Interviewer: What is the target, and where is the site?

Designer: It is Hcp, the type VI secretion system needle protein, from Bacteroidota. The site spans a strand edge, a neighbouring helix and nearby loops. Every structure and binding outcome here comes from computed predictions, not measurements.

Interviewer: The target sequence is: MSFIAKFSIDGVERNVLNCSYRLTQVTDDTGRPTSIPRGGSIVLTLESNGSVDLFDWMISSTQTKNGKITFFRRDSMSKLITLNFTDAHCIDYMEEFNHNSEFPMQITLQLSAKELKLNDSAYKNNWPGEN

The starting minibinder, of 83 residues, is: DDEADAEAEAMMKAEVKAPEETFKKYIAEAKAQSKKTGKEYSVIFIVRRKPVESEDDDDEGLYMRIDVTDYKGNVTTWEMVAN

Here is the predicted structure of the unmutated complex.
């Protein structure tokens, strides 16, 4: 089953070509978890639209953004999962031109978010208890 | 105050924008070479934050790199560090 993903910040939506994310738990100076933090990292590859907005986000040491990545089932276009991120910095930026690619201009970002939330009613209804 | 902050931001942005213009220049050159030779080229622009290496270092810089790869796999690299 194939999926479609959309990345949304500042009211602008972009197609996602690849996405992975990782939750990170904060520990104290003894290595024990201090709370239940839900920050983490997102690595995603986007179709470039020629805008420098993402580059400008990367070069700012202070700018954070809130946004989301929404995954849809390709056949029905119904939502599968929404990944919300809060107070995210862009900490790694790569833009690639490839002459013979179907998507010749791509941007790959690494985001570091204070909070990541997986917010999807489909998962709440059927969460299997995999813990 | 606000004007001083805006001027400092504008100066920093001007310094770090030159690599973006260089990247666009290299894309144009790669397209021209690919059209002329029939061979494939790629251009990659990387921006990363420089790690803080000492306690006295209160300013984080940016590392910027452009790699141009020709059809033989040869890579030509342009680099810049902005503080």
């Amino acid at each position: 089953m194939s999926f479609i993903a959309k990345f949304s910040i500042d009211g602008v939506e972009r197609n996602v070509l690849n996405c992975s994310y990782r939750l990170t738990q904060v520990t104290d100076d003894t290595g024990r978890p201090t709370s239940i933090p839900r920050g983490g990292s997102i690595v995603l590859t986007l179709e470039s639209n020629g805008s420098v907005d993402l580059f400008d986000w990367m070069i700012s040491s202070t700018q954070t953004k809130n946004g989301k990545i929404t995954f849809f089932r390709r056949d029905s276009m119904s939502k599968l999962i929404t990944l919300n991120f809060t107070d995210a910095h862009c900490i790694d930026y790569m833009e690639e031109f490839n002459h013979n690619s179907e998507f010749p201009m791509q941007i790959t970002l690494q985001l570091s978010a204070k909070e990541l939330k997986l917010n999807d009613s489909a998962y709440k209804n059927n969460w299997p208890g995999e813990n | 105050d606000d004007e001083a902050d805006a001027e400092a931001e504008a100066m920093m942005k001007a310094e770090v924008k030159a690599p973006e213009e260089t990247f666009k220049k290299y894309i144009a050159e790669a397209k021209a070479q690919s059209k002329k030779t029939g061979k494939e080229y790629s251009v990659i622009f990387i921006v990363r934050r420089k790690p803080v290496e000492s306690e006295d270092d209160d300013d984080e810089g940016l590392y910027m790199r452009i790699d141009v790869t020709d059809y033989k796999g040869n890579v030509t690299t342009w680099e810049m560090v902005a503080n």

How do they meet?

Designer: The binder's first strand pairs with the target's, Val43, Phe45 and Val47 making backbone hydrogen bonds to target Phe97, Glu95 and Tyr93. Its first helix covers target Phe55, Ile59, Phe97 and Met105. Each mutant is built on, and compared with, the best design so far, the template.

Interviewer: Is I27L/S42F/F45M predicted to bind more tightly or more loosely than the start?

Designer: Helix residue Ile27 rests on target Phe97 and Met105. On the strand, Ser42 grazes target Phe97 and Asn98, and Phe45 meets target Phe55 and Tyr93. The prediction is looser binding. No reliable pose emerges, and none of the three substitutions can be singled out.

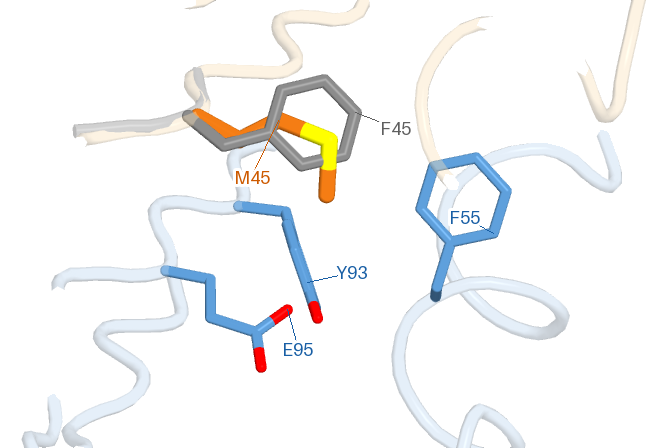
F45M beside target Phe55, Tyr93 and Glu95, with the old side chain gray, the new one orange and target residues blue. Here and below, any dashes link polar atoms that lie close in one sampled model; a bond that most other predictions lack is treated as absent in the text.

Interviewer: Binder Glu20, in the helix, lies against target Val52 and Phe55. Can I order E20R without a predicted loss of binding?

Designer: Yes, predicted binding improves greatly, and this becomes the template. Arg20 keeps the Phe55 contact and forms a salt bridge with target Glu95, though binder Lys17 loses its bridge to target Asp56. Replacing a negative charge with a positive one near Glu95 probably explains the gain.

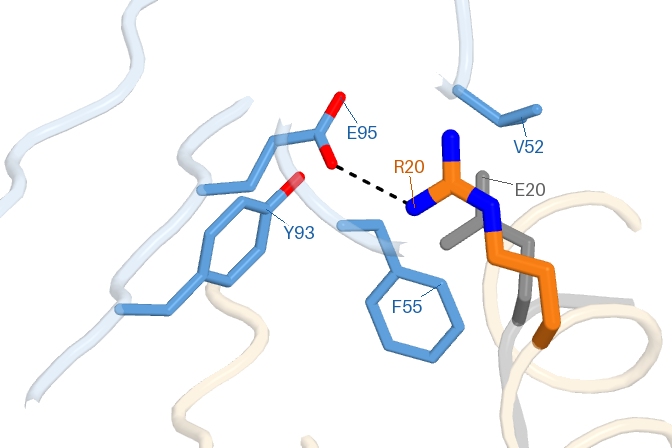
E20R with target Val52, Phe55, Tyr93 and Glu95.

Interviewer: R20M/V47I changes that arginine and strand residue Val47, which nestles among target Phe55, Met58 and Tyr93. Better or worse?

Designer: Worse, as modelled. Ile47 keeps the valine's contacts, while Met20 still touches target Phe55 but cannot form the salt bridge. The missing charge is the likelier cause, although the bulkier isoleucine may contribute.

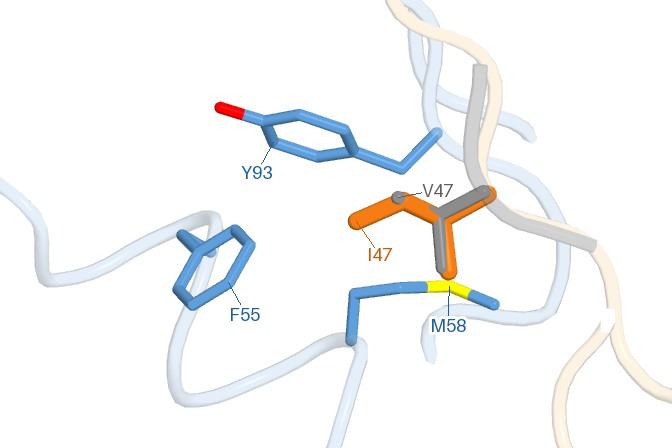
V47I with target Phe55, Met58 and Tyr93.

Interviewer: Does F45L/R49F improve modelled recognition of the target?

Designer: Both are strand positions. Phe45 leans on target Phe55, and Arg49 hydrogen-bonds to the backbone of target Met58 and Ser60. Predicted recognition worsens. Leu45 reaches target Phe55 and Tyr93, and Phe49 touches target Met58, Ile59 and Ser61. That packing may not repay the lost hydrogen bonds, but the two effects are not separated.

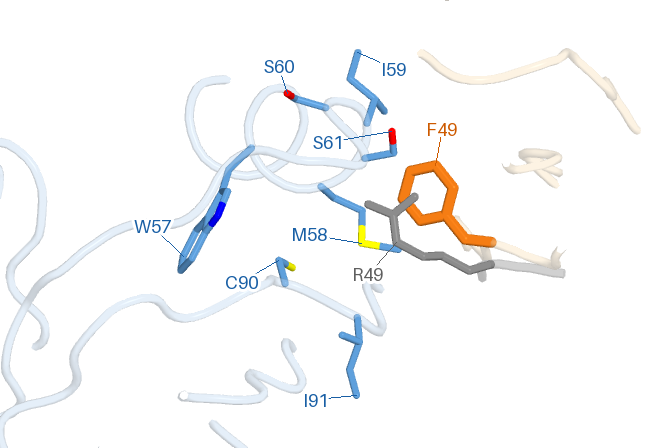
R49F with target Met58, Ile59, Ser60 and Ser61.

Interviewer: Binder Lys31 in the helix and Val43 in the strand both touch target Phe97. Is it fair to say K31W/V43I outperforms the template?

Designer: No, it is predicted to underperform. Both new residues keep Phe97, and Trp31 adds target His99, while binder Val16 loses target Phe55. The contacts don't clearly explain the drop.

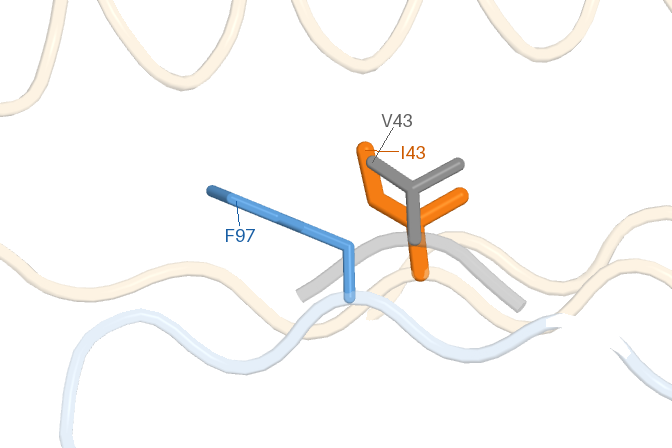
V43I with target Phe97.

Interviewer: F45R/R49M replaces the ring on target Phe55 and the arginine that bonds to the target backbone. Is predicted binding tighter or looser?

Designer: Far looser, by prediction, with no dependable pose. Arg45 would bring a charge against a hydrophobic patch, and methionine's side chain cannot donate hydrogen bonds. Either could hurt.

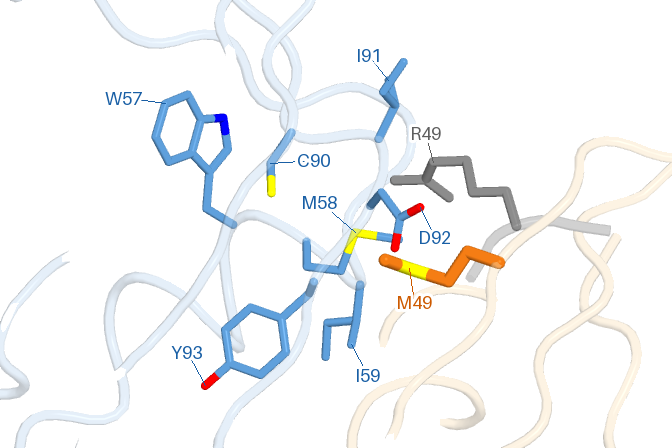
R49M, laid onto the earlier design's pose, with target Met58, Cys90 and Tyr93.

Interviewer: Can I safely order R49V alone, changing only the residue that bonds to target Met58 and Ser60?

Designer: No, binding is expected to drop sharply, and the binder cannot be placed with confidence. This substitution isolates position 49. Valine is short and nonpolar, so it presumably can neither reach nor bond to those backbone carbonyls.

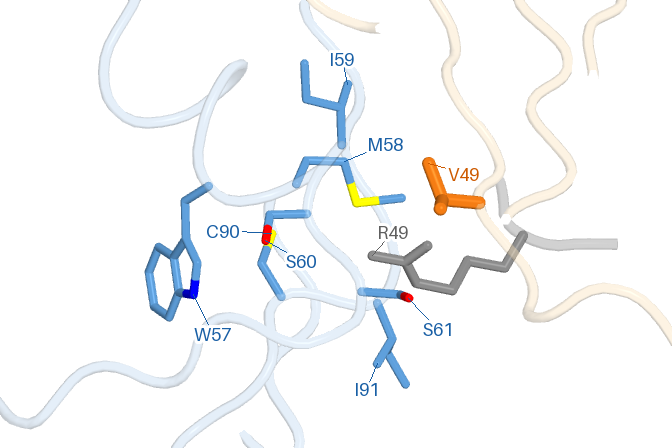
R49V with target Met58, Ser60, Ser61 and Cys90.

Interviewer: Glu60, in a binder loop, hydrogen-bonds to target Ser61. Does E60K leave predicted binding better or worse?

Designer: Neither; computed binding is about equal, and the template stays. Lys60 makes no lasting target contact, which suggests the original bond contributes little.

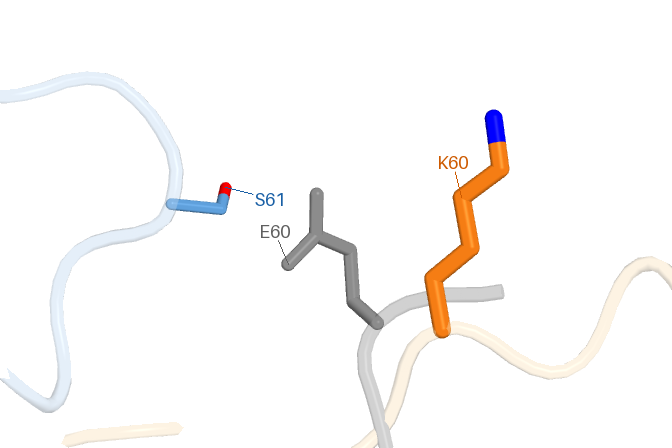
E60K with target Ser61.

Interviewer: Is E29K/F45R expected to improve recognition? Helix residue Glu29 has no steady target partner, while Phe45 sits on target Phe55.

Designer: No, predicted recognition is much worse, with no trustworthy pose. Both mutants carrying Arg45 fare very badly, so I suspect the cost of burying its charge, though neither isolates it.

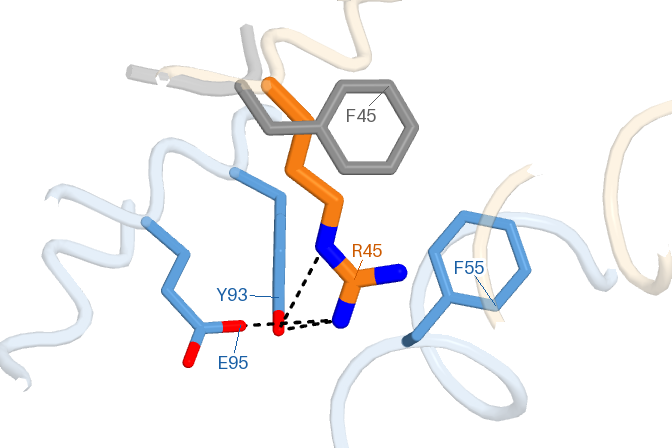
F45R with target Phe55, Tyr93 and Glu95.

Interviewer: I27G removes the helix side chain lying on target Phe97 and Met105. Does it outperform the template?

Designer: No, it falls far behind in the prediction. Gly27 has no stable target contact, and binder Val43 also stops packing against target Phe97. Glycine probably leaves a hole in this hydrophobic cluster and may loosen the helix.

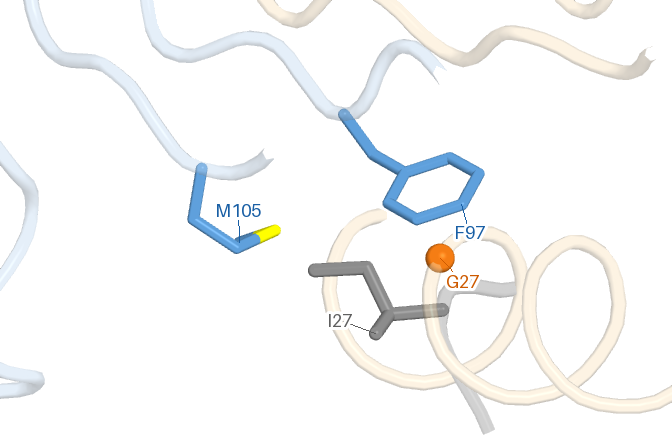
I27G with target Phe97 and Met105.

Interviewer: In the template, strand residue Arg48 only brushes target Met58 and Asp92. Is R48Y expected to bind more tightly or more loosely?

Designer: More loosely, as computed. Tyr48 skims the same residues and target Ile91. Losing a positive charge near Asp92 might matter, but such faint contacts settle little.

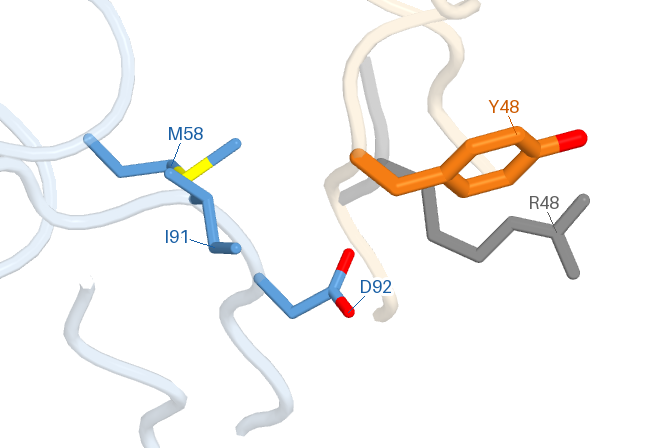
R48Y with target Met58, Ile91 and Asp92.

Interviewer: Can I order E40N/I44K without worrying about predicted binding?

Designer: Loop residue Glu40 touches target Asn100, and strand residue Ile44 lies across target Met94 and Glu96. Yes, binding is predicted to improve, and both substitutions join E20R in the template. Asn40 hydrogen-bonds to target Asn98 and the backbone of His99 and Asn100. Lys44 keeps the isoleucine's contacts and brings a positive charge near Glu96, though no salt bridge appears. Either change could supply the gain.

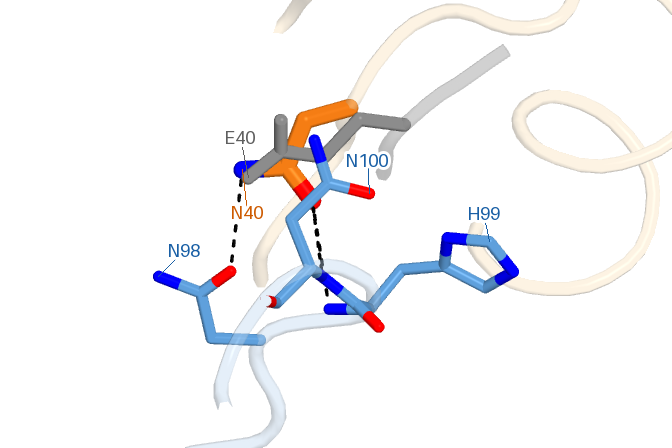
E40N with target Asn98, His99 and Asn100.

Interviewer: N40K/R49M replaces that asparagine and Arg49, which now bonds to the backbone of target Met58, Ser60 and Cys90. Better or worse?

Designer: Worse, the prediction says. Lys40 merely rests against target His99 and Asn100, and Met49 hardly reaches target Met58 and Ile91. Hydrogen bonds vanish at both ends of the binder strand, which plausibly accounts for the decline.

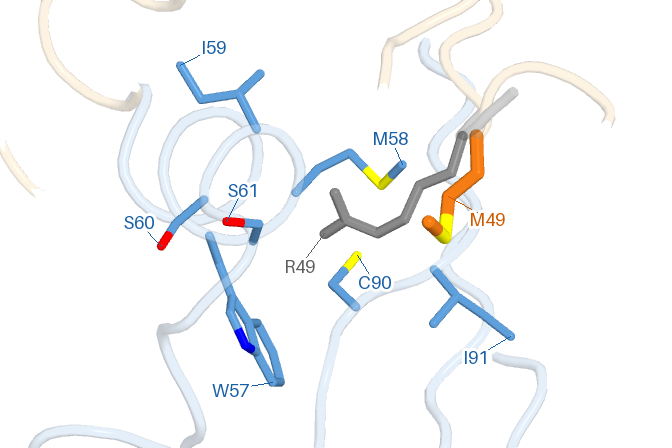
R49M with target Met58, Ser60, Cys90 and Ile91.

Interviewer: Does K24D/I27L/I46P improve predicted recognition?

Designer: In the helix, Lys24 has no regular target contact and Ile27 meets target Phe97 and Met105; in the strand, Ile46 touches target Met94. Yes, modelled recognition improves, and all three enter the template. Leu27 and Pro46 keep their predecessors' partners, and Asp24 has none. Elsewhere, binder Tyr41 gains a backbone hydrogen bond with target His99 and binder Lys31 reaches target Met105, while binder Arg48 loses a salt bridge that the preceding template makes with target Asp92. A small shift extending the strand pairing may help, but no single substitution earns the credit.

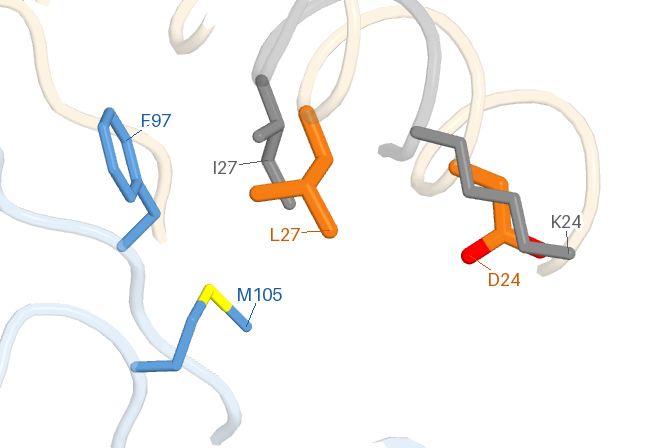
I27L and K24D with target Phe97 and Met105.

Interviewer: Binder Asp58 lies in a loop with no steady hold on the target. Would you say D58P outperforms the template?

Designer: No, predicted performance is on par, so it is not carried forward. Pro58 doesn't engage the target either, which is probably why little changes.

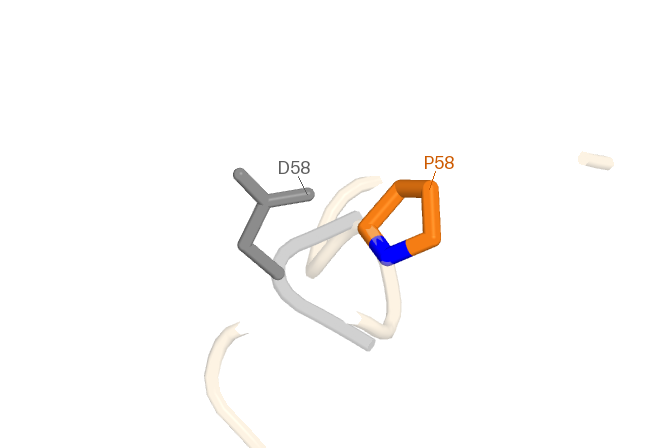
D58P, with no target residue close enough to be drawn.

Interviewer: Is M11R/R49K predicted to be tighter or looser? Helix residue Met11 has no consistent target contact, and Arg49 holds the backbone of target Met58, Ser60 and Cys90.

Designer: Neither; it is expected to bind about as well, and the template stays. Arg11 remains off the interface, while Lys49 bonds to the same backbone positions and touches target Met58. A long, positively charged hydrogen-bond donor seems to be what this spot needs.

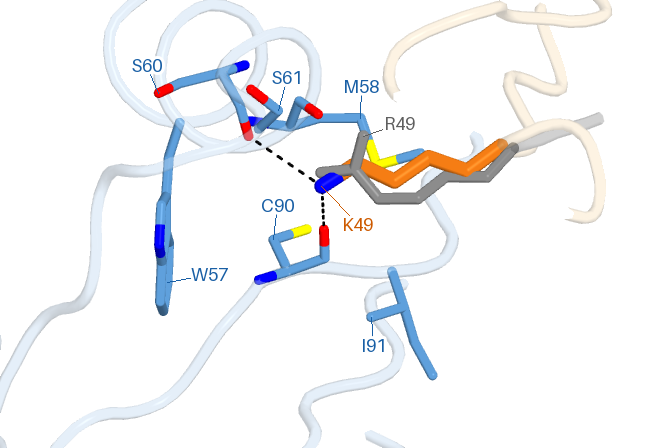
R49K with target Met58, Ser60 and Cys90.

Interviewer: Strand residue Val47 sits against target Met58 and Tyr93, pairing with the latter's backbone. Can I order V47K without an expected loss of binding?

Designer: No, predicted binding falls steeply, and no convincing pose remains. Lysine would probably force a long, charged side chain into a snug hydrophobic space.

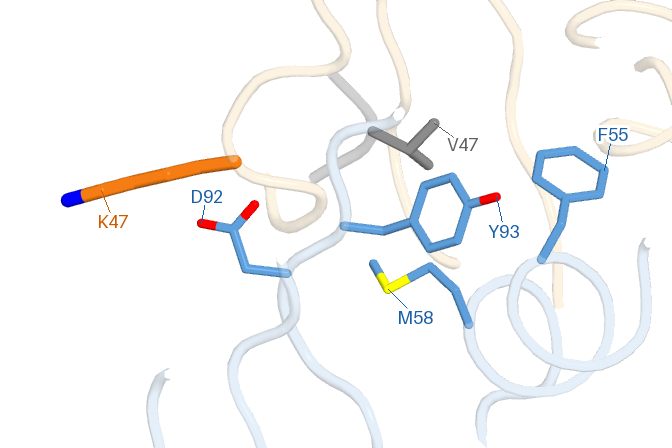
V47K, laid onto the earlier design's pose, with target Phe55, Met58, Asp92 and Tyr93.

Interviewer: Which design is best overall?

Designer: The one carrying E20R/K24D/I27L/E40N/I44K/I46P. It is predicted to bind far better than the start, with a confidently modelled interface. Its sequence is: DDEADAEAEAMMKAEVKAPRETFDKYLAEAKAQSKKTGKNYSVKFPVRRKPVESEDDDDEGLYMRIDVTDYKGNVTTWEMVAN

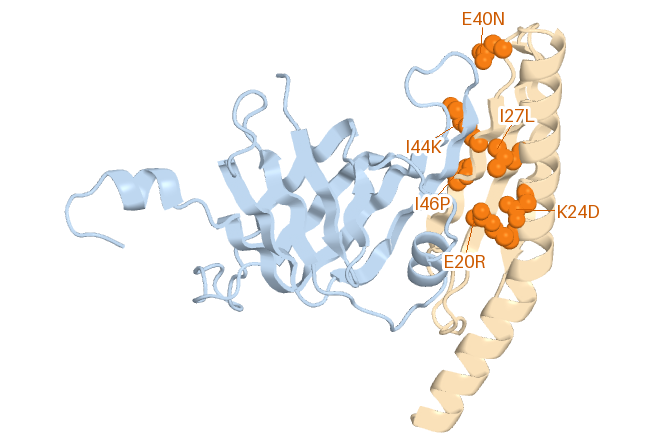
The whole final complex, with the target pale blue, the binder pale orange and side chains that differ from the start as orange spheres.

Interviewer: So what does this target want from a binder?

Designer: The predictions favor a strand paired along the target's edge, with binder positions 41, 43, 45 and 47 bonding to the backbone of target His99, Phe97, Glu95 and Tyr93. Beside it they favor hydrophobic side chains: leucine or isoleucine at 27 for target Phe97 and Met105, phenylalanine at 45 for target Phe55, and valine at 47 for target Met58 and Tyr93.

They also favor two well-placed positive charges: arginine at 20 for target Glu95, and arginine or lysine at 49 for the backbone of target Met58, Ser60 and Cys90. Asparagine at 40 and lysine at 44 help as a pair, while binder loop positions 58 and 60 appear tolerant.

They argue against charges at 45 or 47, glycine at 27, and nonpolar residues at 49. Extra bulk, as in K31W/V43I, is no sure gain, and added packing does not appear to make up for lost hydrogen bonds.